# Substitutions in a minibinder against a phage gp6-like connector protein

The target was a phage gp6-like head-tail connector protein from Bacilli, or possibly one domain of it.

Target sequence: MNLNEELLPSVKGTLGVTWTHRDKDILEMIDEGIAFLESRASPLYFSFDDKNNVARSSRKLLKEYCRYAWAGTAAYFENDYRSDILNLQITAASFERSRPK

Starting binder sequence: SKLSPEQKKKLIKAIIEAVKDGSVNAVVKLLKLYKTYEGKSITKEELKELMNAVGKDDEEVRNAILEVIEQ

Predicted starting complex, target first:
């Protein structure tokens, strides 16, 4: 199972959707959200197998990105979450310093 | 300022910890992040604090700090 498929149920839970006929659109949003976050912070992890604070923060912000994209407001995400993106950037750099655990 | 006082403290603390650990990649990333958000390099007082945290023989970290600041 690829990463986007792994994350799909969690994102669907955030969006409040239970049906499957638009799963391709949601998977594309997940892909876009991951790409956006990785362009702003590194290294990032998103899998539930990643047991660290970077992964928890990355997944939280990914779900919020997808909520914005689902509402057609993705353009506002970065400004609205600027502080959280900064915190992710700091957390990721600090985690890289202390790897591996 | 584009960093709140709390965010600046957090970022400087993270840089100091990276300097103490000799983690050149983290030091460079965090210093560039500071410059991006503040629009200017760290202050003279902050630089003194970072340099005091550099390991005695850690020329790589020392040089990395100086190089990023000059950019």
């Amino acid at each position: 199972m690829n990463l986007n498929e792994e994350l799909l149920p969690s994102v669907k839970g955030t969006l409040g959707v239970t049906w499957t006929h638009r799963d391709k659109d949601i998977l594309e949003m997940i892909d876009e959200g991951i790409a956006f976050l990785e362009s702003r912070a590194s290294p990032l992890y998103f899998s539930f197998d990643d047991k660290n604070n970077v992964a928890r923060s990355s997944r939280k912000l990914l779900k919020e990105y997808c909520r914005y994209a689902w509402a057609g407001t993705a353009a506002y995400f970065e400004n609205d979450y600027r502080s959280d993106i900064l915190n992710l950037q700091i957390t990721a750099a600090s985690f890289e310093r202390s790897r591996p655990k | 300022s584009k960093l709140s006082p709390e965010q600046k403290k957090k970022l400087i603390k993270a840089i100091i910890e990276a300097v103490k650990d000799g983690s050149v990649n983290a030091v460079v990333k965090l210093l560039k992040l500071y410059k991006t958000y503040e629009g200017k390099s760290i202050t003279k007082e902050e630089l003194k604090e970072l340099m005091n945290a550099v390991g005695k023989d850690d020329e790589e970290v020392r040089n990395a700090i100086l190089e990023v600041i000059e950019q």

All structures and binding effects here were predicted by a model, and experiments might show something different.

## Step 1: L3I, S23T, A26L and K29L

With L3I, S23T, A26L and K29L together, the binder was predicted to bind far worse than the starting design. Binder S23 and A26 had rested against target R97, while L3 grazed target L86. Binder K29 had hydrogen-bonded to target S42 and formed a salt bridge with E96, which leucine cannot do. The variant could not be placed reliably, and no single substitution could be blamed.

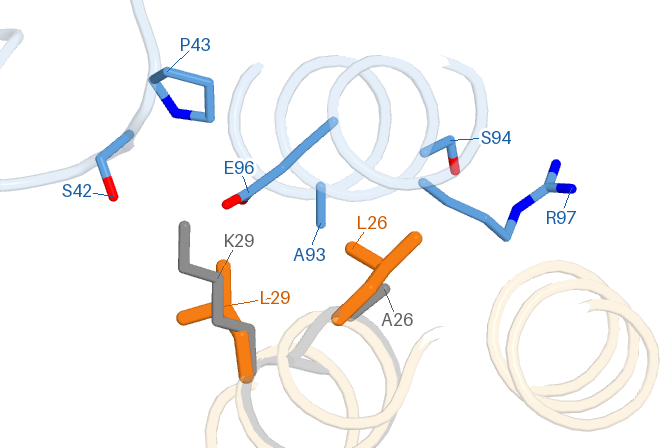
A26L and K29L laid onto the earlier pose, with old side chains gray, new ones orange and target residues, including S42, E96 and R97, blue. Throughout, dashed lines are the polar contacts of just the one model drawn; a bond that most other predictions lack is treated as absent in the text.

## Step 2: A26L

A26L alone also gave far worse predicted binding. The small alanine on binder helix 2 had lain against target R97. Leucine may have been hard to accommodate in this version of the interface, though there was no trustworthy complex to confirm that.

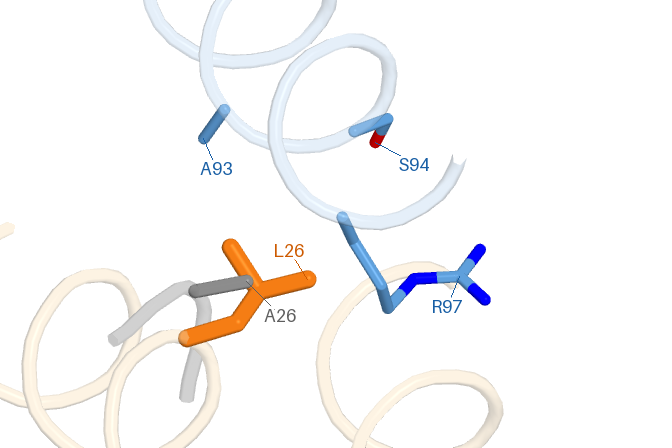
A26L beside target A93, S94 and R97.

## Step 3: K10N

The K10N variant was predicted to bind worse. On binder helix 1, the lysine had leaned on target I90, whereas asparagine made no lasting contact. Lysine's long hydrocarbon stem probably offered the isoleucine a surface that a short amide could not.

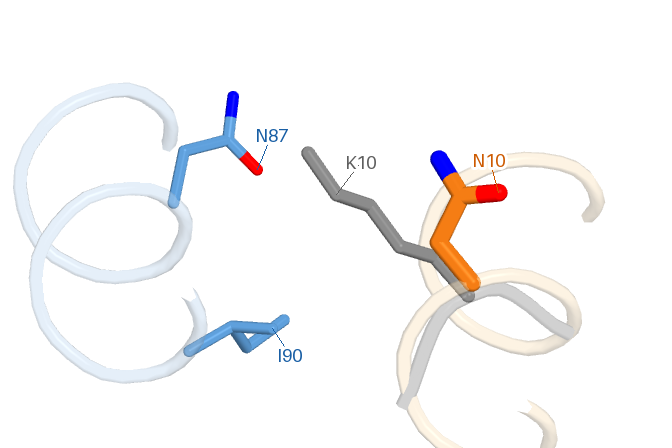
K10N near target N87 and I90.

## Step 4: K29D

Reversing a charge with K29D made predicted binding far worse, and left the binder's position uncertain. Aspartate was probably too short to keep the hydrogen bonds to target S42, and would face target E96 with a like charge.

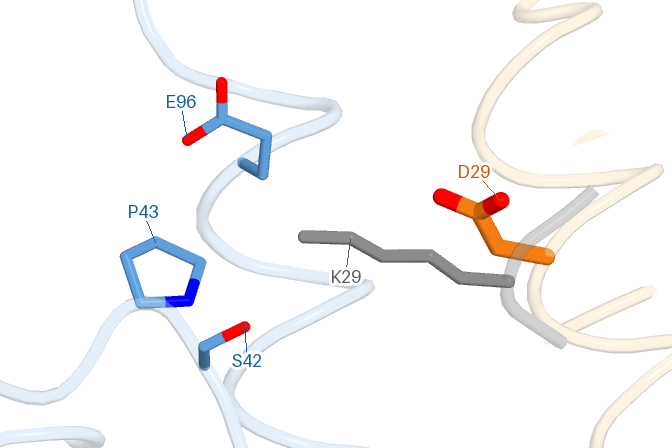
K29D with target S42, P43 and E96.

## Step 5: K29W

K29W, too, was predicted to bind far worse, with no dependable placement. Since a bulky aromatic fared as badly as a small acid, the site by target S42 and E96 seemed to prefer a flexible side chain with a positive tip. The starting design remained the current lead.

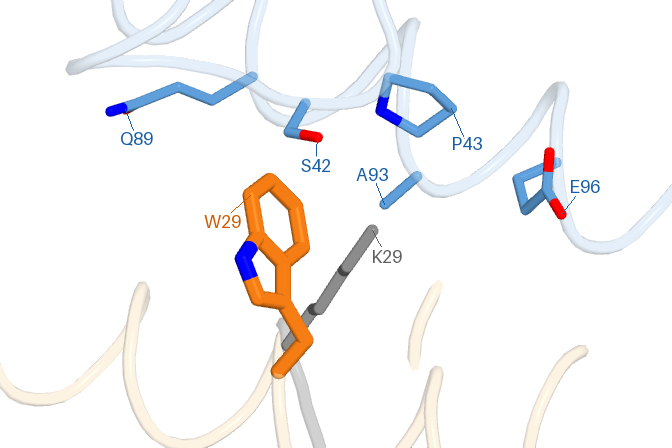
K29W among target S42, Q89, A93 and E96.

## Step 6: Q7D, S23D, N25E and L30F

The combination of Q7D, S23D, N25E and L30F was predicted to bind better and became the current lead. On binder helix 2, F30 kept leucine's contacts with target I90 and A93, and its broader ring also reached Q89. Binder D7 retained the hydrogen bond to target S83 and the contact with L86, and settled against S83 as well. In the binder's loop, D23 added a salt bridge to target R97, while binder E25 gave up asparagine's faint contact with target E96.

Elsewhere, binder A14 took over from L11 against target I90, binder K29 lost its salt bridge, and binder L33 left target L86. The gain could not be assigned to any one substitution.

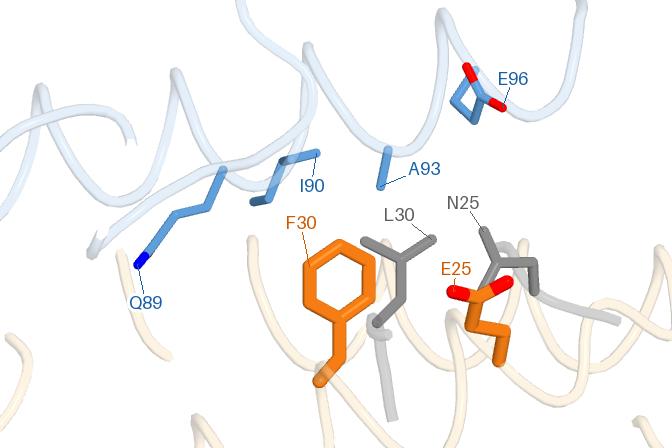
L30F and N25E with target Q89, I90, A93 and E96.

## Step 7: A18F

Adding A18F produced a design predicted to bind far better, and it was carried forward. Alanine on binder helix 1 had scarcely reached target R97, but phenylalanine lay against A93, S94 and R97 of the target helix. The ring probably filled unused space over the small side chains and along the arginine's stem.

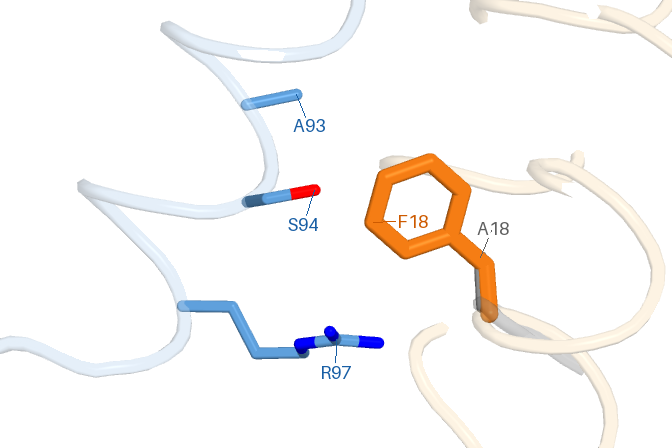
A18F beside target A93, S94 and R97.

## Step 8: F30Y

Predicted binding was far worse with F30Y. Phenylalanine had covered target Q89, I90 and A93, and the tyrosine variant yielded no reliable complex. The added hydroxyl may have lacked room or a hydrogen-bond partner on this largely nonpolar patch.

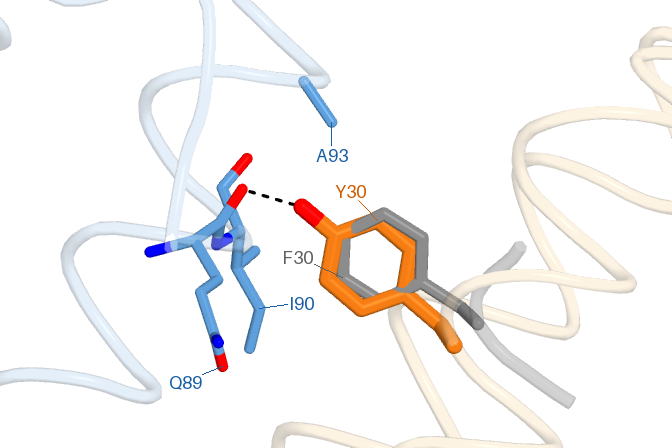
F30Y facing target Q89, I90 and A93.

## Step 9: A14V, E17W, L33T and Y37T

A variant carrying A14V, E17W, L33T and Y37T was predicted to bind far worse. Binder A14 had touched target I90, and binder E17 had only brushed target R97. Binder L33 and Y37 had both engaged target Q89, with the tyrosine also against target R82. Threonines would shorten that reach and suit a helix less well, but the uncertain placement and simultaneous changes left the cause open.

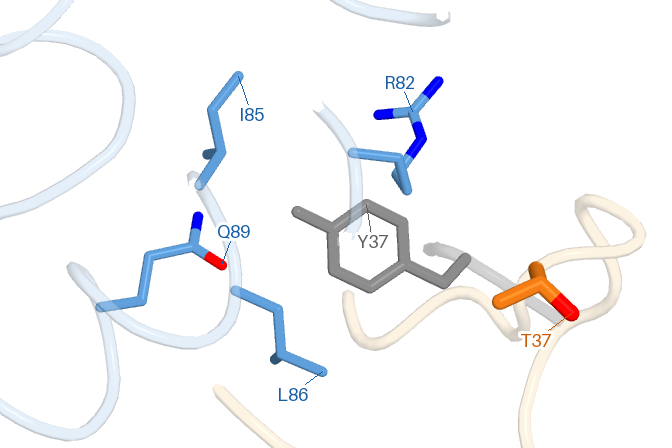
Y37T laid onto the earlier pose, near target R82, L86 and Q89.

## Step 10: F30I

F30I led to far worse predicted binding. Isoleucine held on to target I90 but lost Q89 and A93. Binder Y37 also lost its hydrogen bond, and binder D7 its close fit against target S83 and L86. New contacts from binder S1 and L11 did not compensate, suggesting that position 30 needed the ring's shape as well as its hydrophobicity.

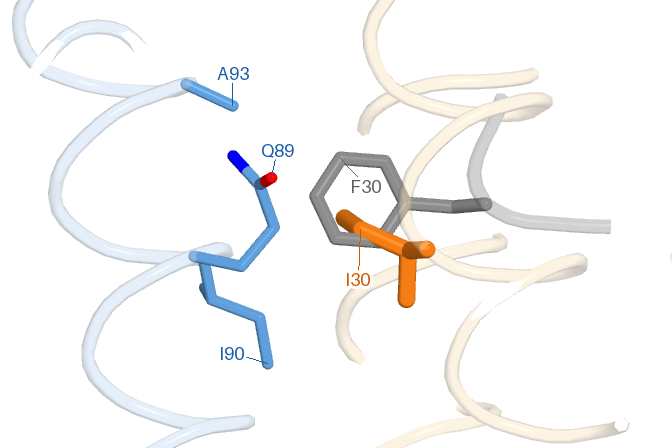
F30I facing target Q89, I90 and A93.

## Step 11: Y37P

With Y37P, the design was predicted to bind far worse and had no settled position on the target. Proline removed the side chain that met target R82 and hydrogen-bonded to Q89. Lacking a backbone amide hydrogen, it may also have disturbed binder helix 2.

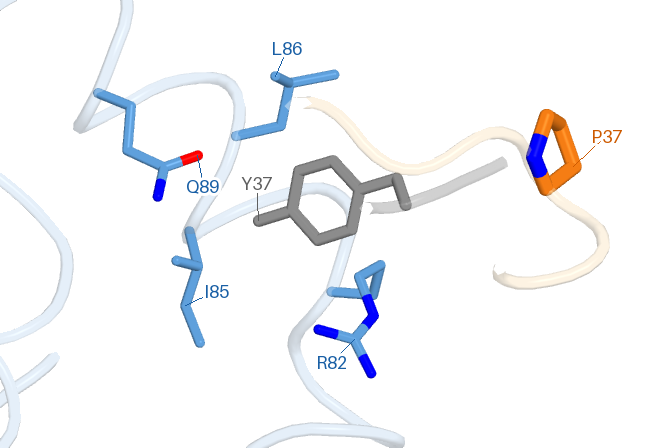
Y37P laid onto the earlier pose, beside target R82, L86 and Q89.

## Step 12: K10N

Tried again on the current lead, K10N was once more predicted to bind worse. Here lysine only skimmed target N87 and I90, and asparagine kept just the faint I90 contact. Binder K2 also came near the like-charged target R82. These small shifts offered only a partial explanation.

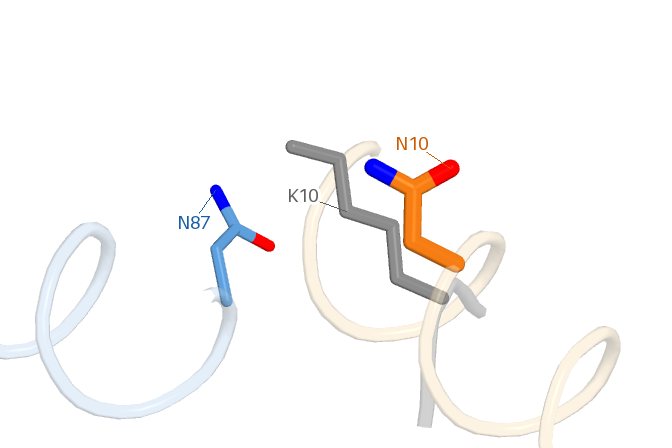
K10N near target N87.

## Step 13: L11A

Trimming a side chain with L11A made predicted binding far worse. Leucine on binder helix 1 had nestled against target L86, a hydrophobic pairing that a methyl group probably could not maintain. The variant's orientation could not be established.

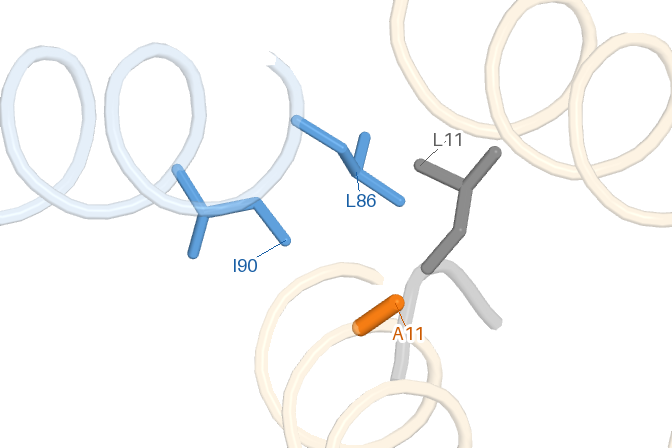
L11A beside target L86 and I90.

## Step 14: K10S, L11Q, K29F and F30L

Together, K10S, L11Q, K29F and F30L gave far worse predicted binding and no credible complex. They shortened a lightly engaged lysine, made the partner of target L86 polar, removed the amine bonded to the backbone of target S42, and took the ring off target Q89, I90 and A93. Any of these could have contributed.

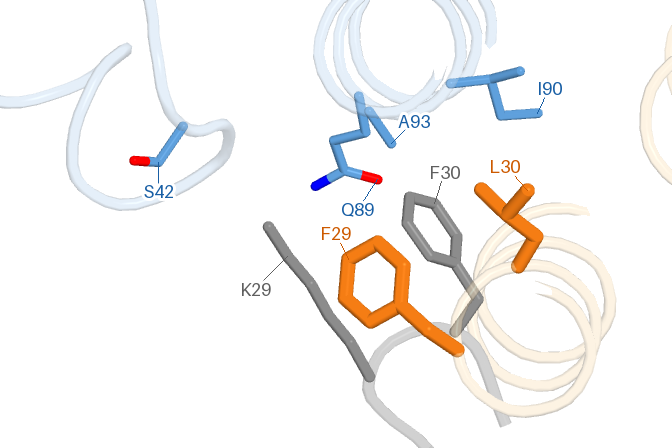
F30L and K29F with target S42, Q89, I90 and A93.

## Step 15: A26L

On the current lead, A26L was predicted to bind better, and it was kept. By now alanine had no steady contact with the target, whereas leucine reached target A93 and R97. Binder F18 gave up its contact with target A93, and binder Y37 settled against target Q89.

The same substitution had been very unfavorable in step 2. The intervening changes had presumably shifted the fit enough to leave a gap that leucine could fill.

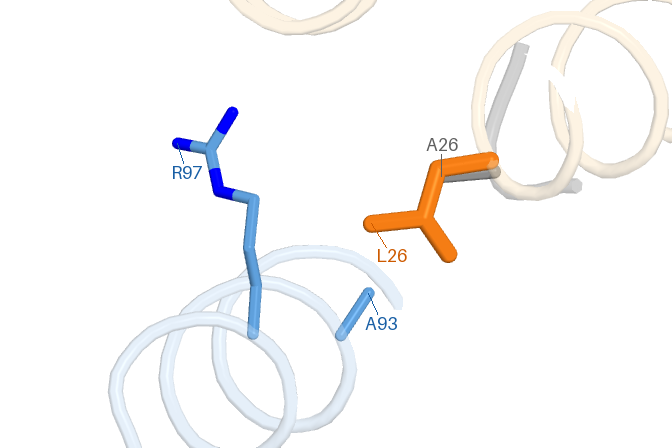
A26L beside target A93 and R97.

## Step 16: D7N, F18Q, D21E and Y37E

The set D7N, F18Q, D21E and Y37E was predicted to bind far worse, without a reliable arrangement. It stripped away the binder's rings against target R97 and against target R82 and Q89. That seemed the likeliest cause, although binder D7's hydrogen bond to target S83 and binder D21's salt bridge to target R97 could also have suffered.

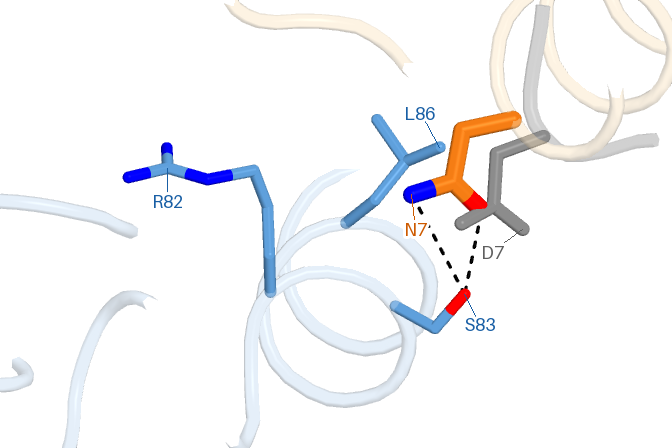
D7N near target R82, S83 and L86.

## Step 17: D7H

D7H left the design predicted to bind far worse. Histidine nevertheless preserved aspartate's hydrogen bond to target S83 and its contacts with S83 and L86. Binder L11 did lose touch with target L86, perhaps displaced by the larger ring, but the contacts at position 7 did not explain the drop.

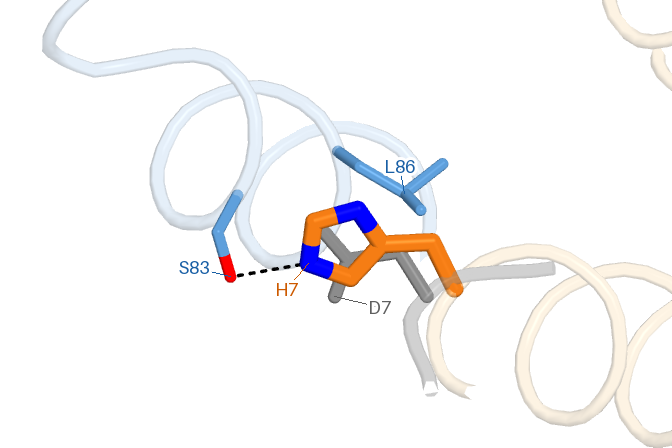
D7H beside target S83 and L86.

## Step 18: D7H, K29Y, F30N and Y37W

Far worse binding was also predicted for D7H, K29Y, F30N and Y37W combined, and the complex was poorly defined. D7H had already been unfavorable alone. In addition, binder N30 offered little nonpolar surface to target I90 and A93, and the binder's original hydrogen-bonding groups for target S42 and Q89 were gone.

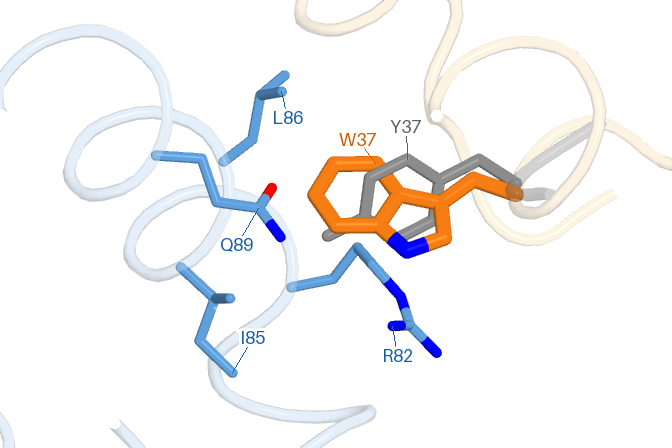
Y37W laid onto the earlier pose, with target R82, L86 and Q89.

## Step 19: L3Y

The L3Y variant was predicted to bind far worse. In the binder's N-terminal loop, tyrosine kept leucine's contact with target R82 and added L86. However, binder Y37 lost both its hydrogen bond and its close fit with target Q89, so the new contact apparently cost a more valuable one.

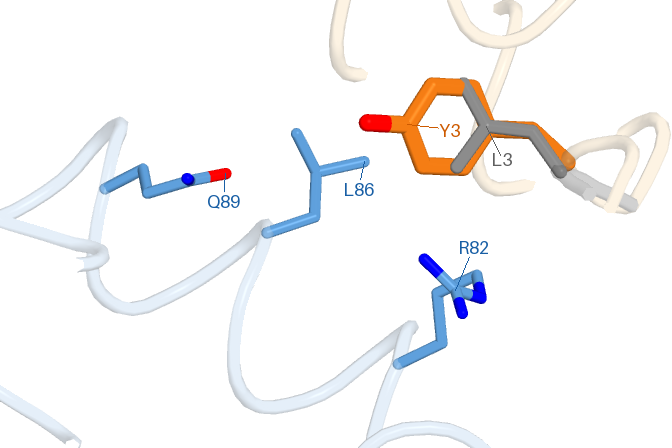
L3Y near target R82, L86 and Q89.

## The final design and what the target wants

The best design came from step 15. It carried Q7D, A18F, S23D, N25E, A26L and L30F, had a confidently modelled interface, and was predicted to bind far better than the start.

Final binder sequence: SKLSPEDKKKLIKAIIEFVKDGDVELVVKFLKLYKTYEGKSITKEELKELMNAVGKDDEEVRNAILEVIEQ

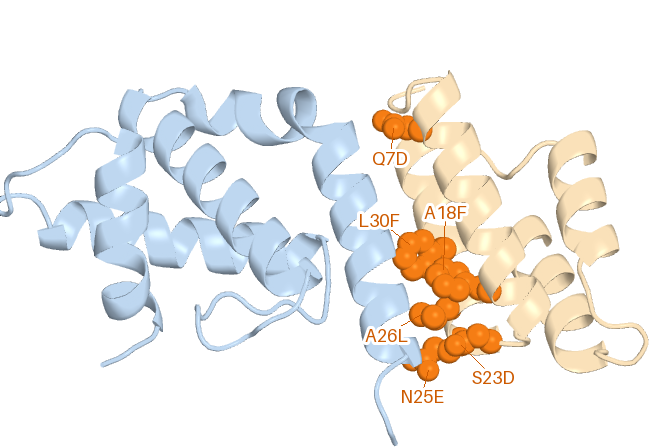
The final complex, with the target pale blue, the binder pale orange and side chains that differ from the start as orange spheres.

The predictions favored nonpolar cover along the target helix from R82 to R97. That meant binder L11 against target L86, binder F30 across target Q89, I90 and A93, and binder F18 against target R97. Binder L26 added to this cover, but helped only after the other substitutions were in place.

Around that core, the favored design kept polar partners: a compact aspartate at binder position 7 for target S83, long lysines at 10 and 29 for target N87 and the S42 backbone, and tyrosine at 37 for target Q89. Binder D21 paired with target R97, though it was never tested alone.

The predictions disfavored shortening binder K10 or L11, putting an acid or a bulky ring at 29, replacing F30 with even tyrosine or isoleucine, and placing proline at 37. They also argued against larger rings at binder positions 3 and 7, where local contacts survived while neighboring ones were lost.